# Designing a minibinder against a bacterial nucleotidyltransferase family protein

Target, a bacterial nucleotidyltransferase family protein: MFYEKVFRELNARGVRYVVVGGVALVLHGIIRLTADLDLIVDLSPENLRLFLETLKSLGFRPRLPITLEEILDPEKRSLWRREKNLVMISFYHPQNLLYQVDFFAEEPLPFTEIAQKIIWKEARDIKIPVASKELLKKLKTLSGRPQDLKDLEALEDLDE

Starting binder: QNIIQQGDAAVDLLVDFLVADRRRKGLYRSAADERRFRAFWRREARRLYMKPLRANFPEEVRNQ

Modelled complex:
């Protein structure tokens, strides 16, 4: 399974990341349509380089015509956010068209705060860091989109 | 390899994590109960996943 290889390789290289979005909701037991793997990645230069090199080694390519060195440049990421409203940077795999990995171009919260709000999930001898329900609620409140409000309702039901 | 297989692999991974989480919490009454839980969630996740696959990749789905 290809996302399995992504998790194994990220973990093996010690990349700091957190699973969010639709996959995180499904891992909490909310069944919804999702194909993308959405991540918050620690954007420290060393960690981001490890992350990008991991994706490249697995055959992923940026969906936009941008280079890994441009992605590593915080001034470029800030410019893309301001001028193109680029919230997520997307990677696709040419041989596995269903698989897409997205990550926040700028941290939605300080990563030190994010790291305190993860839940470890385990299967197939893989441990993955998943955003807690609390963190997912906070992220969806910040976004305020209609689907996010529906997801917030579903998350509240799970707390019961 | 093909788009259906990619989708099924993604569903099976997610279902494995759901099943493992429920097992860790001690919520299954029997092995049969666990098998029913897995079958239910695989079917539901696959149903939701296959709809947009057929819509967005009609040739790939038909040629499987």
């Amino acid at each position: 399974m290809f996302y399995e290889k992504v998790f194994r390789e990220l973990n093996a290289r010690g990349v700091r990341y957190v699973v969010v979005g639709g996959v995180a909701l499904v891992l909490h037991g909310i069944i919804r349509l999702t194909a993308d793997l959405d991540l918050i990645v620690d954007l420290s230069p060393e960690n981001l380089r490890l992350f990008l090199e991991t994706l490249k080694s697995l055959g992923f390519r940026p969906r936009l015509p941008i280079t890994l060195e441009e992605i590593l440049d915080p001034e470029k990421r800030s410019l893309w956010r301001r001028e193109k409203n680029l919230v997520m940077i997307s990677f696709y795999h040419p041989q596995n068209l269903l698989y897409q990995v997205d990550f926040f171009a700028e941290e939605p919260l300080p990563f030190t705060e994010i790291a305190q709000k993860i839940i470890w999930k385990e299967a197939r001898d893989i441990k993955i860091p998943v955003a807690s329900k609390e963190l997912l609620k906070k992220l969806k409140t910040l976004s305020g989109r209609p689907q996010d409000l529906k997801d917030l309702e579903a998350l509240e039901d799970l707390d019961e | 390899q093909n788009i259906i297989q990619q989708g099924d692999a993604a569903v099976d991974l997610l279902v494995d994590f759901l099943v493992a989480d429920r097992r860790r919490k001690g919520l299954y009454r029997s092995a049969a109960d666990e098998r029913r839980f897995r079958a239910f969630w695989r079917r539901e996740a696959r149903r939701l996943y296959m709809k947009p696959l057929r819509a967005n990749f009609p040739e790939e789905v038909r040629n499987q």

All structures and outcomes here are computed predictions, and real binding may differ.

## Round 1

Binder A9 touches target M1, D16 forms a salt bridge with target R124, and L48 rests on target I31. Before A9L, D16Q and L48A go on the order sheet, do they hurt binding?

Yes, predicted binding suffers, and the start remains the working design. The variant cannot be placed reliably. Losing the salt bridge may contribute, but no change is isolated.

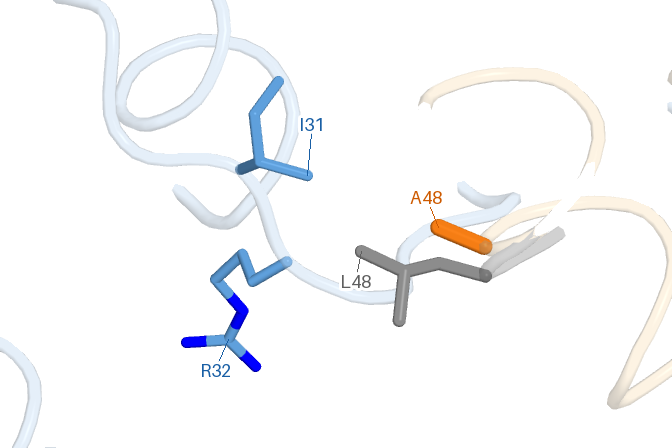
L48A overlaid on the earlier pose near target I31 and R32, with the old side chain gray, the new orange and target residues blue. In every panel, a dashed line is a polar contact in that particular model; the text goes by what most predictions agree on, which may be fewer bonds.

## Round 2

Binder L13 contacts target Y3, E4, F7 and R124, while L14 meets target V26 and L27, and Y49 meets target L98. Do L13K, L14P and Y49Q leave binding unchanged?

No, modelled binding goes down, with no dependable pose. A charge among aromatic neighbours and a proline within helix 1 are both plausible causes.

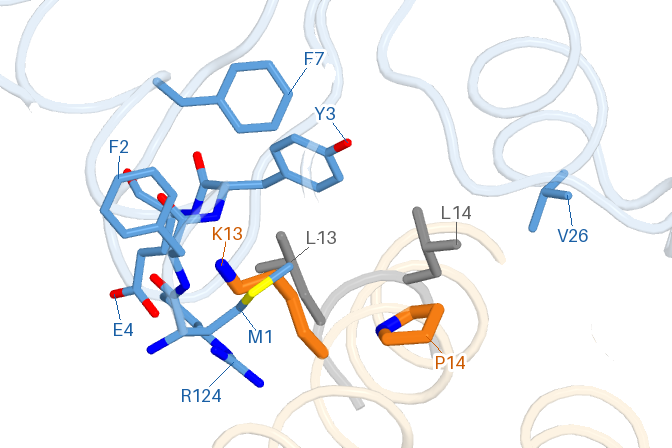
L13K and L14P overlaid on the earlier pose near target Y3, F7 and V26.

## Round 3

Binder A10, in helix 1, only grazes target M1 and Y99. Would A10L help or hurt the interaction?

It is predicted to help greatly, and joins the working design. Leucine reaches target Y3 and A35, probably filling space that alanine leaves empty. Binder Y49 also shifts from target L98 to T34, hydrogen bonding to its backbone.

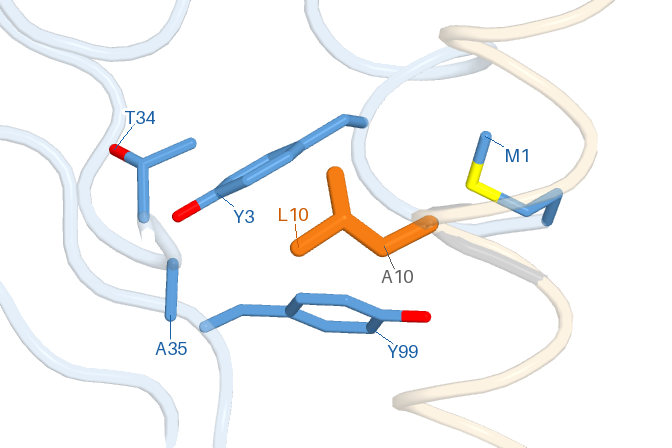
A10L with target Y3, T34 and A35.

## Round 4

Binder A9 now just brushes target M1 and Y99. Would the A9D variant outcompete the working design?

Plausibly not; they look evenly matched in the model, so alanine stays. Aspartate settles against target M1, apparently adding little.

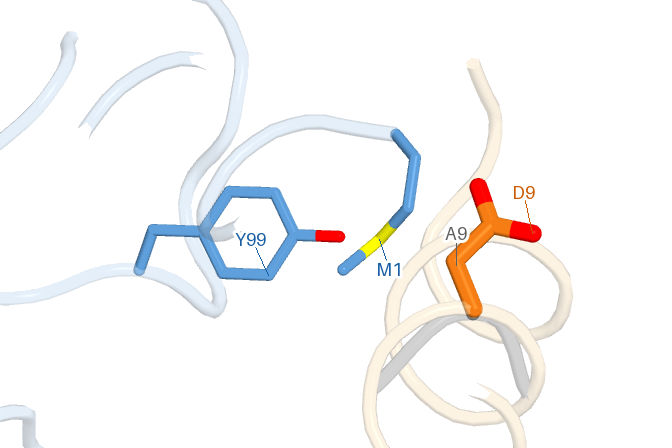
A9D with target M1 and Y99.

## Round 5

Binder F17 nestles among target L27, K121, E122, A123 and I128. Binder D21 pairs with target K121, and binder K25 lies near that same positive charge. Before ordering F17M, D21P and K25H, should we expect them to hurt binding?

Yes, predicted binding suffers badly, and no convincing pose emerges. Proline removes a salt bridge and may distort helix 1, though the other changes could share the blame.

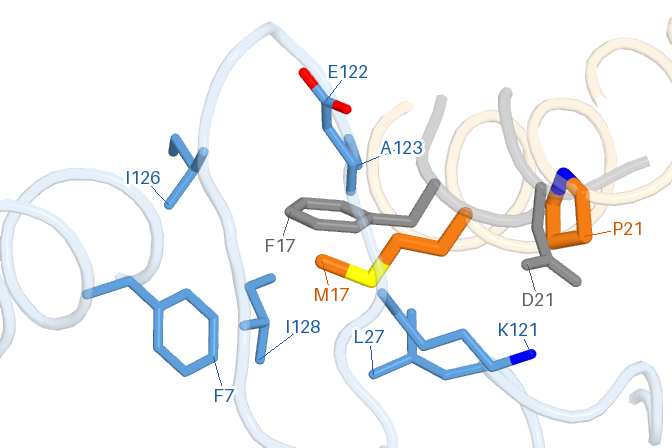
F17M and D21P with target L27, K121 and I128.

## Round 6

Binder L10 touches target Y3 and A35, F17 occupies the patch around target L27 and I128, and W41 covers target G29, I30 and I31. Do L10Q, F17S and W41H leave binding unchanged?

No, computed binding falls sharply. The binder's position becomes uncertain, probably because more polar side chains replace hydrophobic packing on both helices.

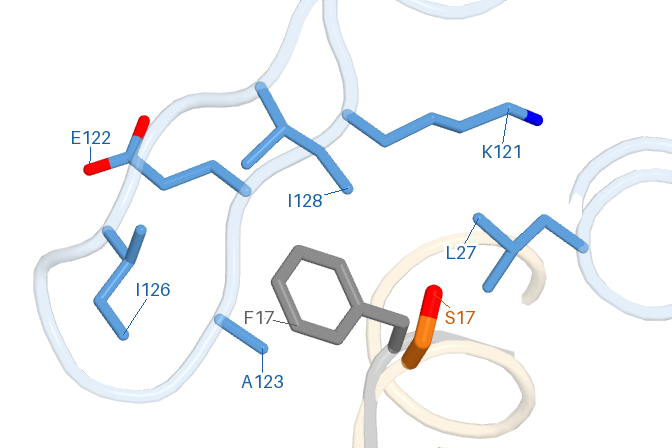
F17S overlaid on the earlier pose near target L27, A123 and I128.

## Round 7

Binder D16, in helix 1, makes a salt bridge with target R124. Would D16N help or hurt?

It is expected to hurt severely, leaving no reliable pose. Asparagine is similar in size but neutral, which suggests that the charge itself matters.

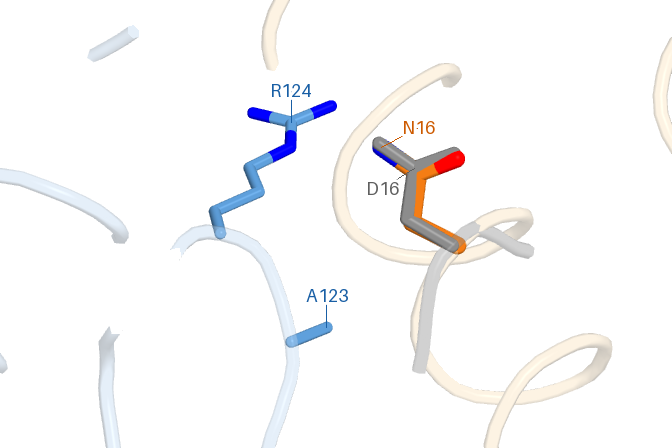
D16N overlaid on the earlier pose near target A123 and R124.

## Round 8

Binder A9 skims target M1 and Y99, and L10 meets target Y3 and A35. Binder Y49 lies along target L33 to A35, hydrogen bonding to the T34 backbone. Would a variant with A9D, L10F and Y49M outcompete the working design?

Yes, the model suggests it would, and all three carry forward. D9 hydrogen bonds to the backbone of target M1, F10 additionally reaches target V23 and T34, and M49 makes only glancing contact. The larger ring may fill its site better, but the credit cannot be divided.

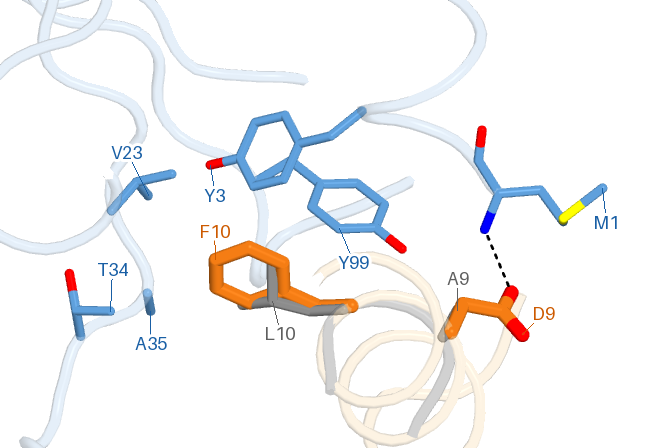
L10F and A9D with target M1, Y3, V23 and A35.

## Round 9

Binder A45, in helix 2, has no lasting target contact. Before A45L is ordered, does it look harmful to binding?

No, it actually improves predicted binding and is kept. Leucine reaches target V26 and L33, and binder F40 gains contact with target I31. A broader hydrophobic interface is the likely reason.

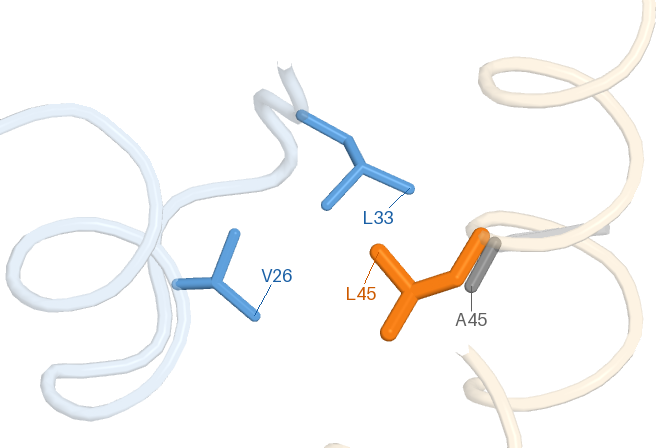
A45L with target V26 and L33.

## Round 10

Binder L13 touches target Y3, E4, F7 and R124, while L18 meets target V26 and L27, and loop residue F57 meets target L97 and L98. Do L13R, L18Y and F57Y leave binding unchanged?

No, expected binding drops steeply, without a trustworthy pose. Arginine may repel target R124, and the tyrosines may fit their nonpolar sites poorly.

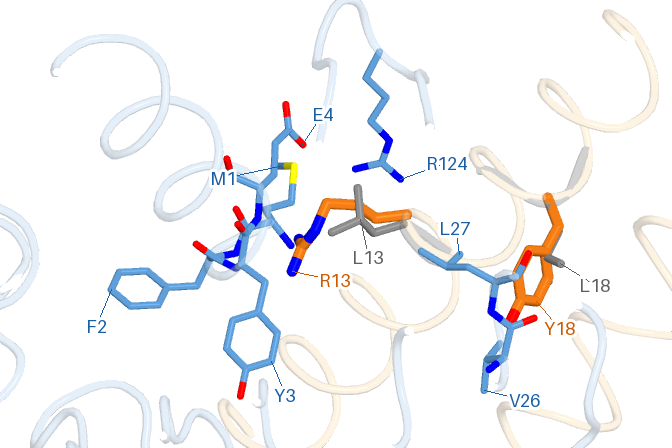
L18Y and L13R overlaid on the earlier pose near target Y3, L27 and R124.

## Round 11

Binder F40, in helix 2, leans on target I31. Would F40P help or hurt?

It hurts predicted binding. Proline loses that contact, and binder L45 and M49 slip off target L33, perhaps because the helix is disturbed.

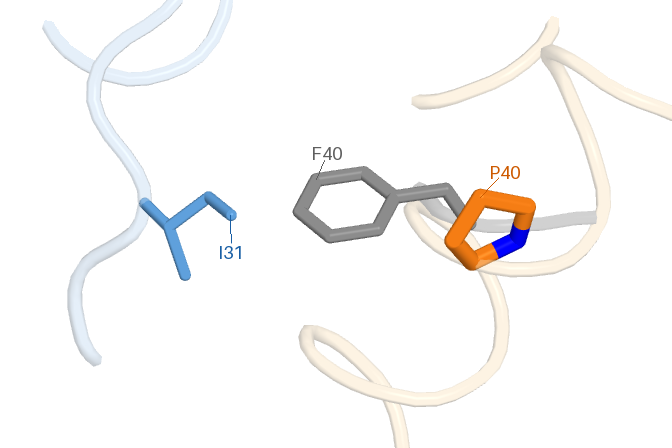
F40P with target I31.

## Round 12

Binder D9 sits against target M1. Would the D9A variant outcompete the working design?

Plausibly not; the predictions are about level, so D9 stays. Alanine touches target F2 instead, and either side chain seems acceptable here.

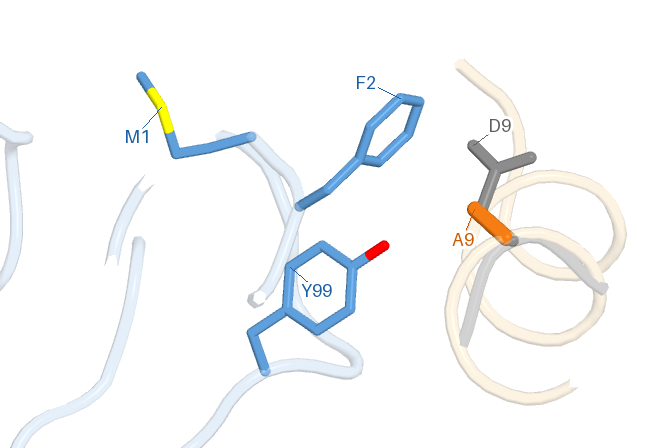
D9A with target M1, F2 and Y99.

## Round 13

Binder P52, in helix 2, now lacks any consistent target contact. Before P52L goes on the order sheet, does it hurt binding?

No, modelled binding improves, and the working design takes it on. Leucine packs against target T34 and A35, although binder L45 loses target L33. Both the new packing and a more regular helix could contribute.

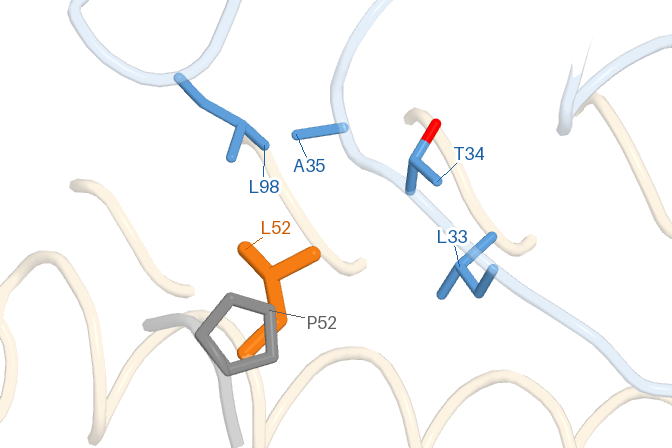
P52L with target L33, T34 and A35.

## Round 14

Binder L48 lies across target I31, R32 and L33. Does L48N leave binding unchanged?

Yes, predicted binding is essentially unchanged, and leucine stays. Asparagine retains only target L33, so the lost contacts appear dispensable in this design.

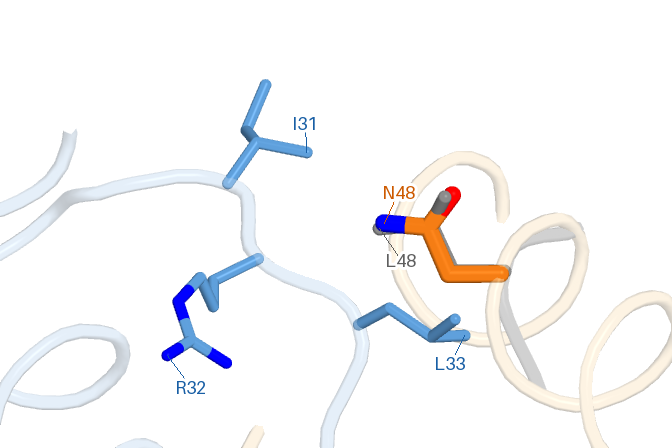
L48N with target I31, R32 and L33.

## Round 15

Binder L14 lightly touches target V23, V26, L27 and L33. Binder D21 pairs with target K121, and W41 covers target G29 to I31. Would L14F, D21V and W41L help or hurt?

They hurt greatly in the model. F14 meets target V26, but V21 loses the salt bridge and L41 keeps only target I31. Either loss could matter, as could crowding by the new ring.

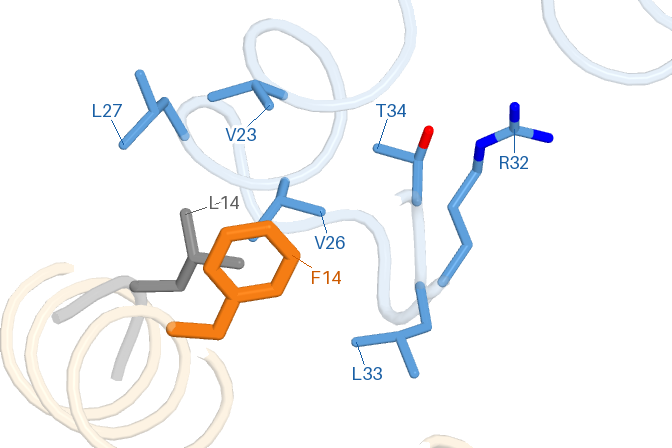
L14F with target V23, V26, L27 and L33.

## Round 16

Binder F10 contacts target Y3, V23 and A35, while binder I4 and A31 have no stable target partners. Would a variant with I4V, F10L and A31P outcompete the working design?

Plausibly not; computed binding is similar, and none is kept. Leucine still holds target Y3 and A35, which may suffice. Binder V4 and P31 remain off the interface.

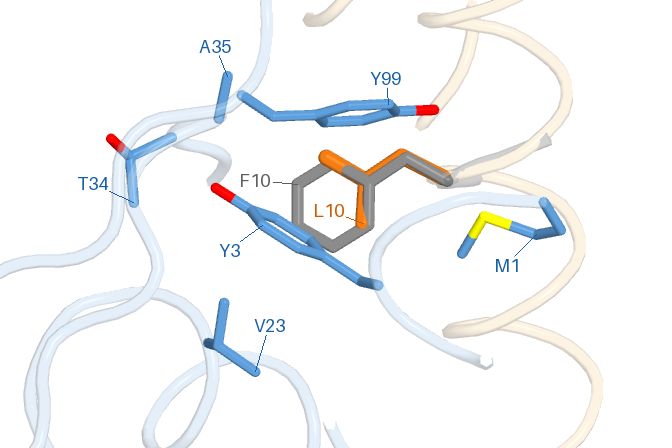
F10L with target Y3, V23 and A35.

## Round 17

Binder F17 sits among target L27, K121, E122, A123 and I128. Before ordering F17I, should we expect it to hurt binding?

No, it is predicted to be essentially neutral, and phenylalanine stays. Isoleucine keeps these partners except target E122, suggesting that hydrophobic bulk matters more than aromaticity.

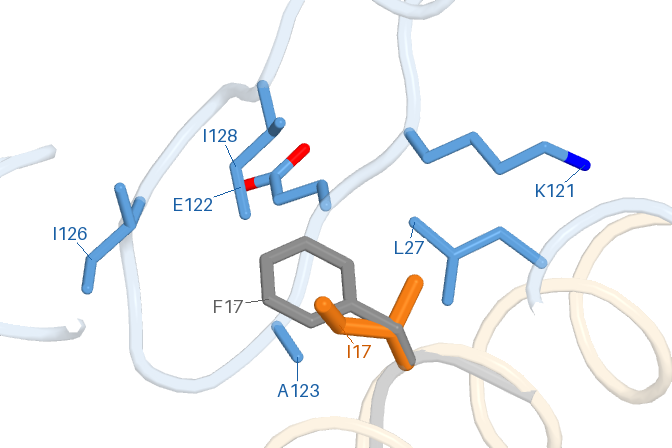
F17I with target L27, K121, A123 and I128.

## What the target wants from a binder

The best design carries A9D, A10F, A45L, Y49M and P52L, and is predicted to bind far better than the start: QNIIQQGDDFVDLLVDFLVADRRRKGLYRSAADERRFRAFWRRELRRLMMKLLRANFPEEVRNQ

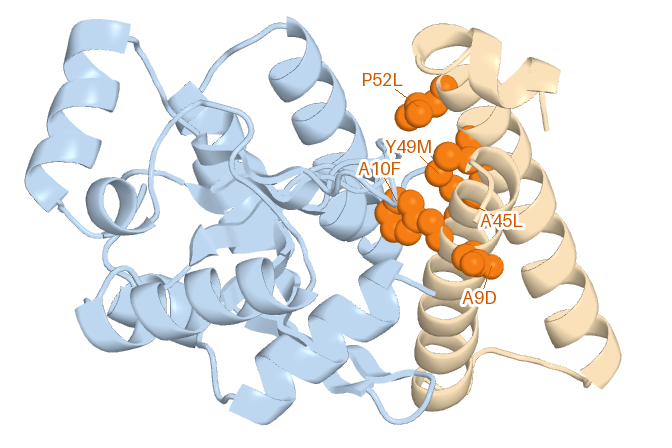
The final complex, with the target pale blue, the binder pale orange and side chains that differ from the start as orange spheres.

On binder helix 1, the predictions favor leucine or phenylalanine at position 10, against target Y3 and A35, and a negative charge at 16, facing target R124. Position 17 accepts phenylalanine or isoleucine. Keeping binder L13, L14, L18 and D21 looks prudent, though that evidence comes from combined changes.

On helix 2, they favor leucine at 45, against target V26, and at 52, against target T34 and A35. Binder F40 and W41 cover target I31, although W41 is never changed alone. Positions 9 and 48 tolerate the alternatives tried singly.

The predictions argue against neutralizing binder D16, making the main hydrophobic contacts polar, and putting proline where a helix meets the target.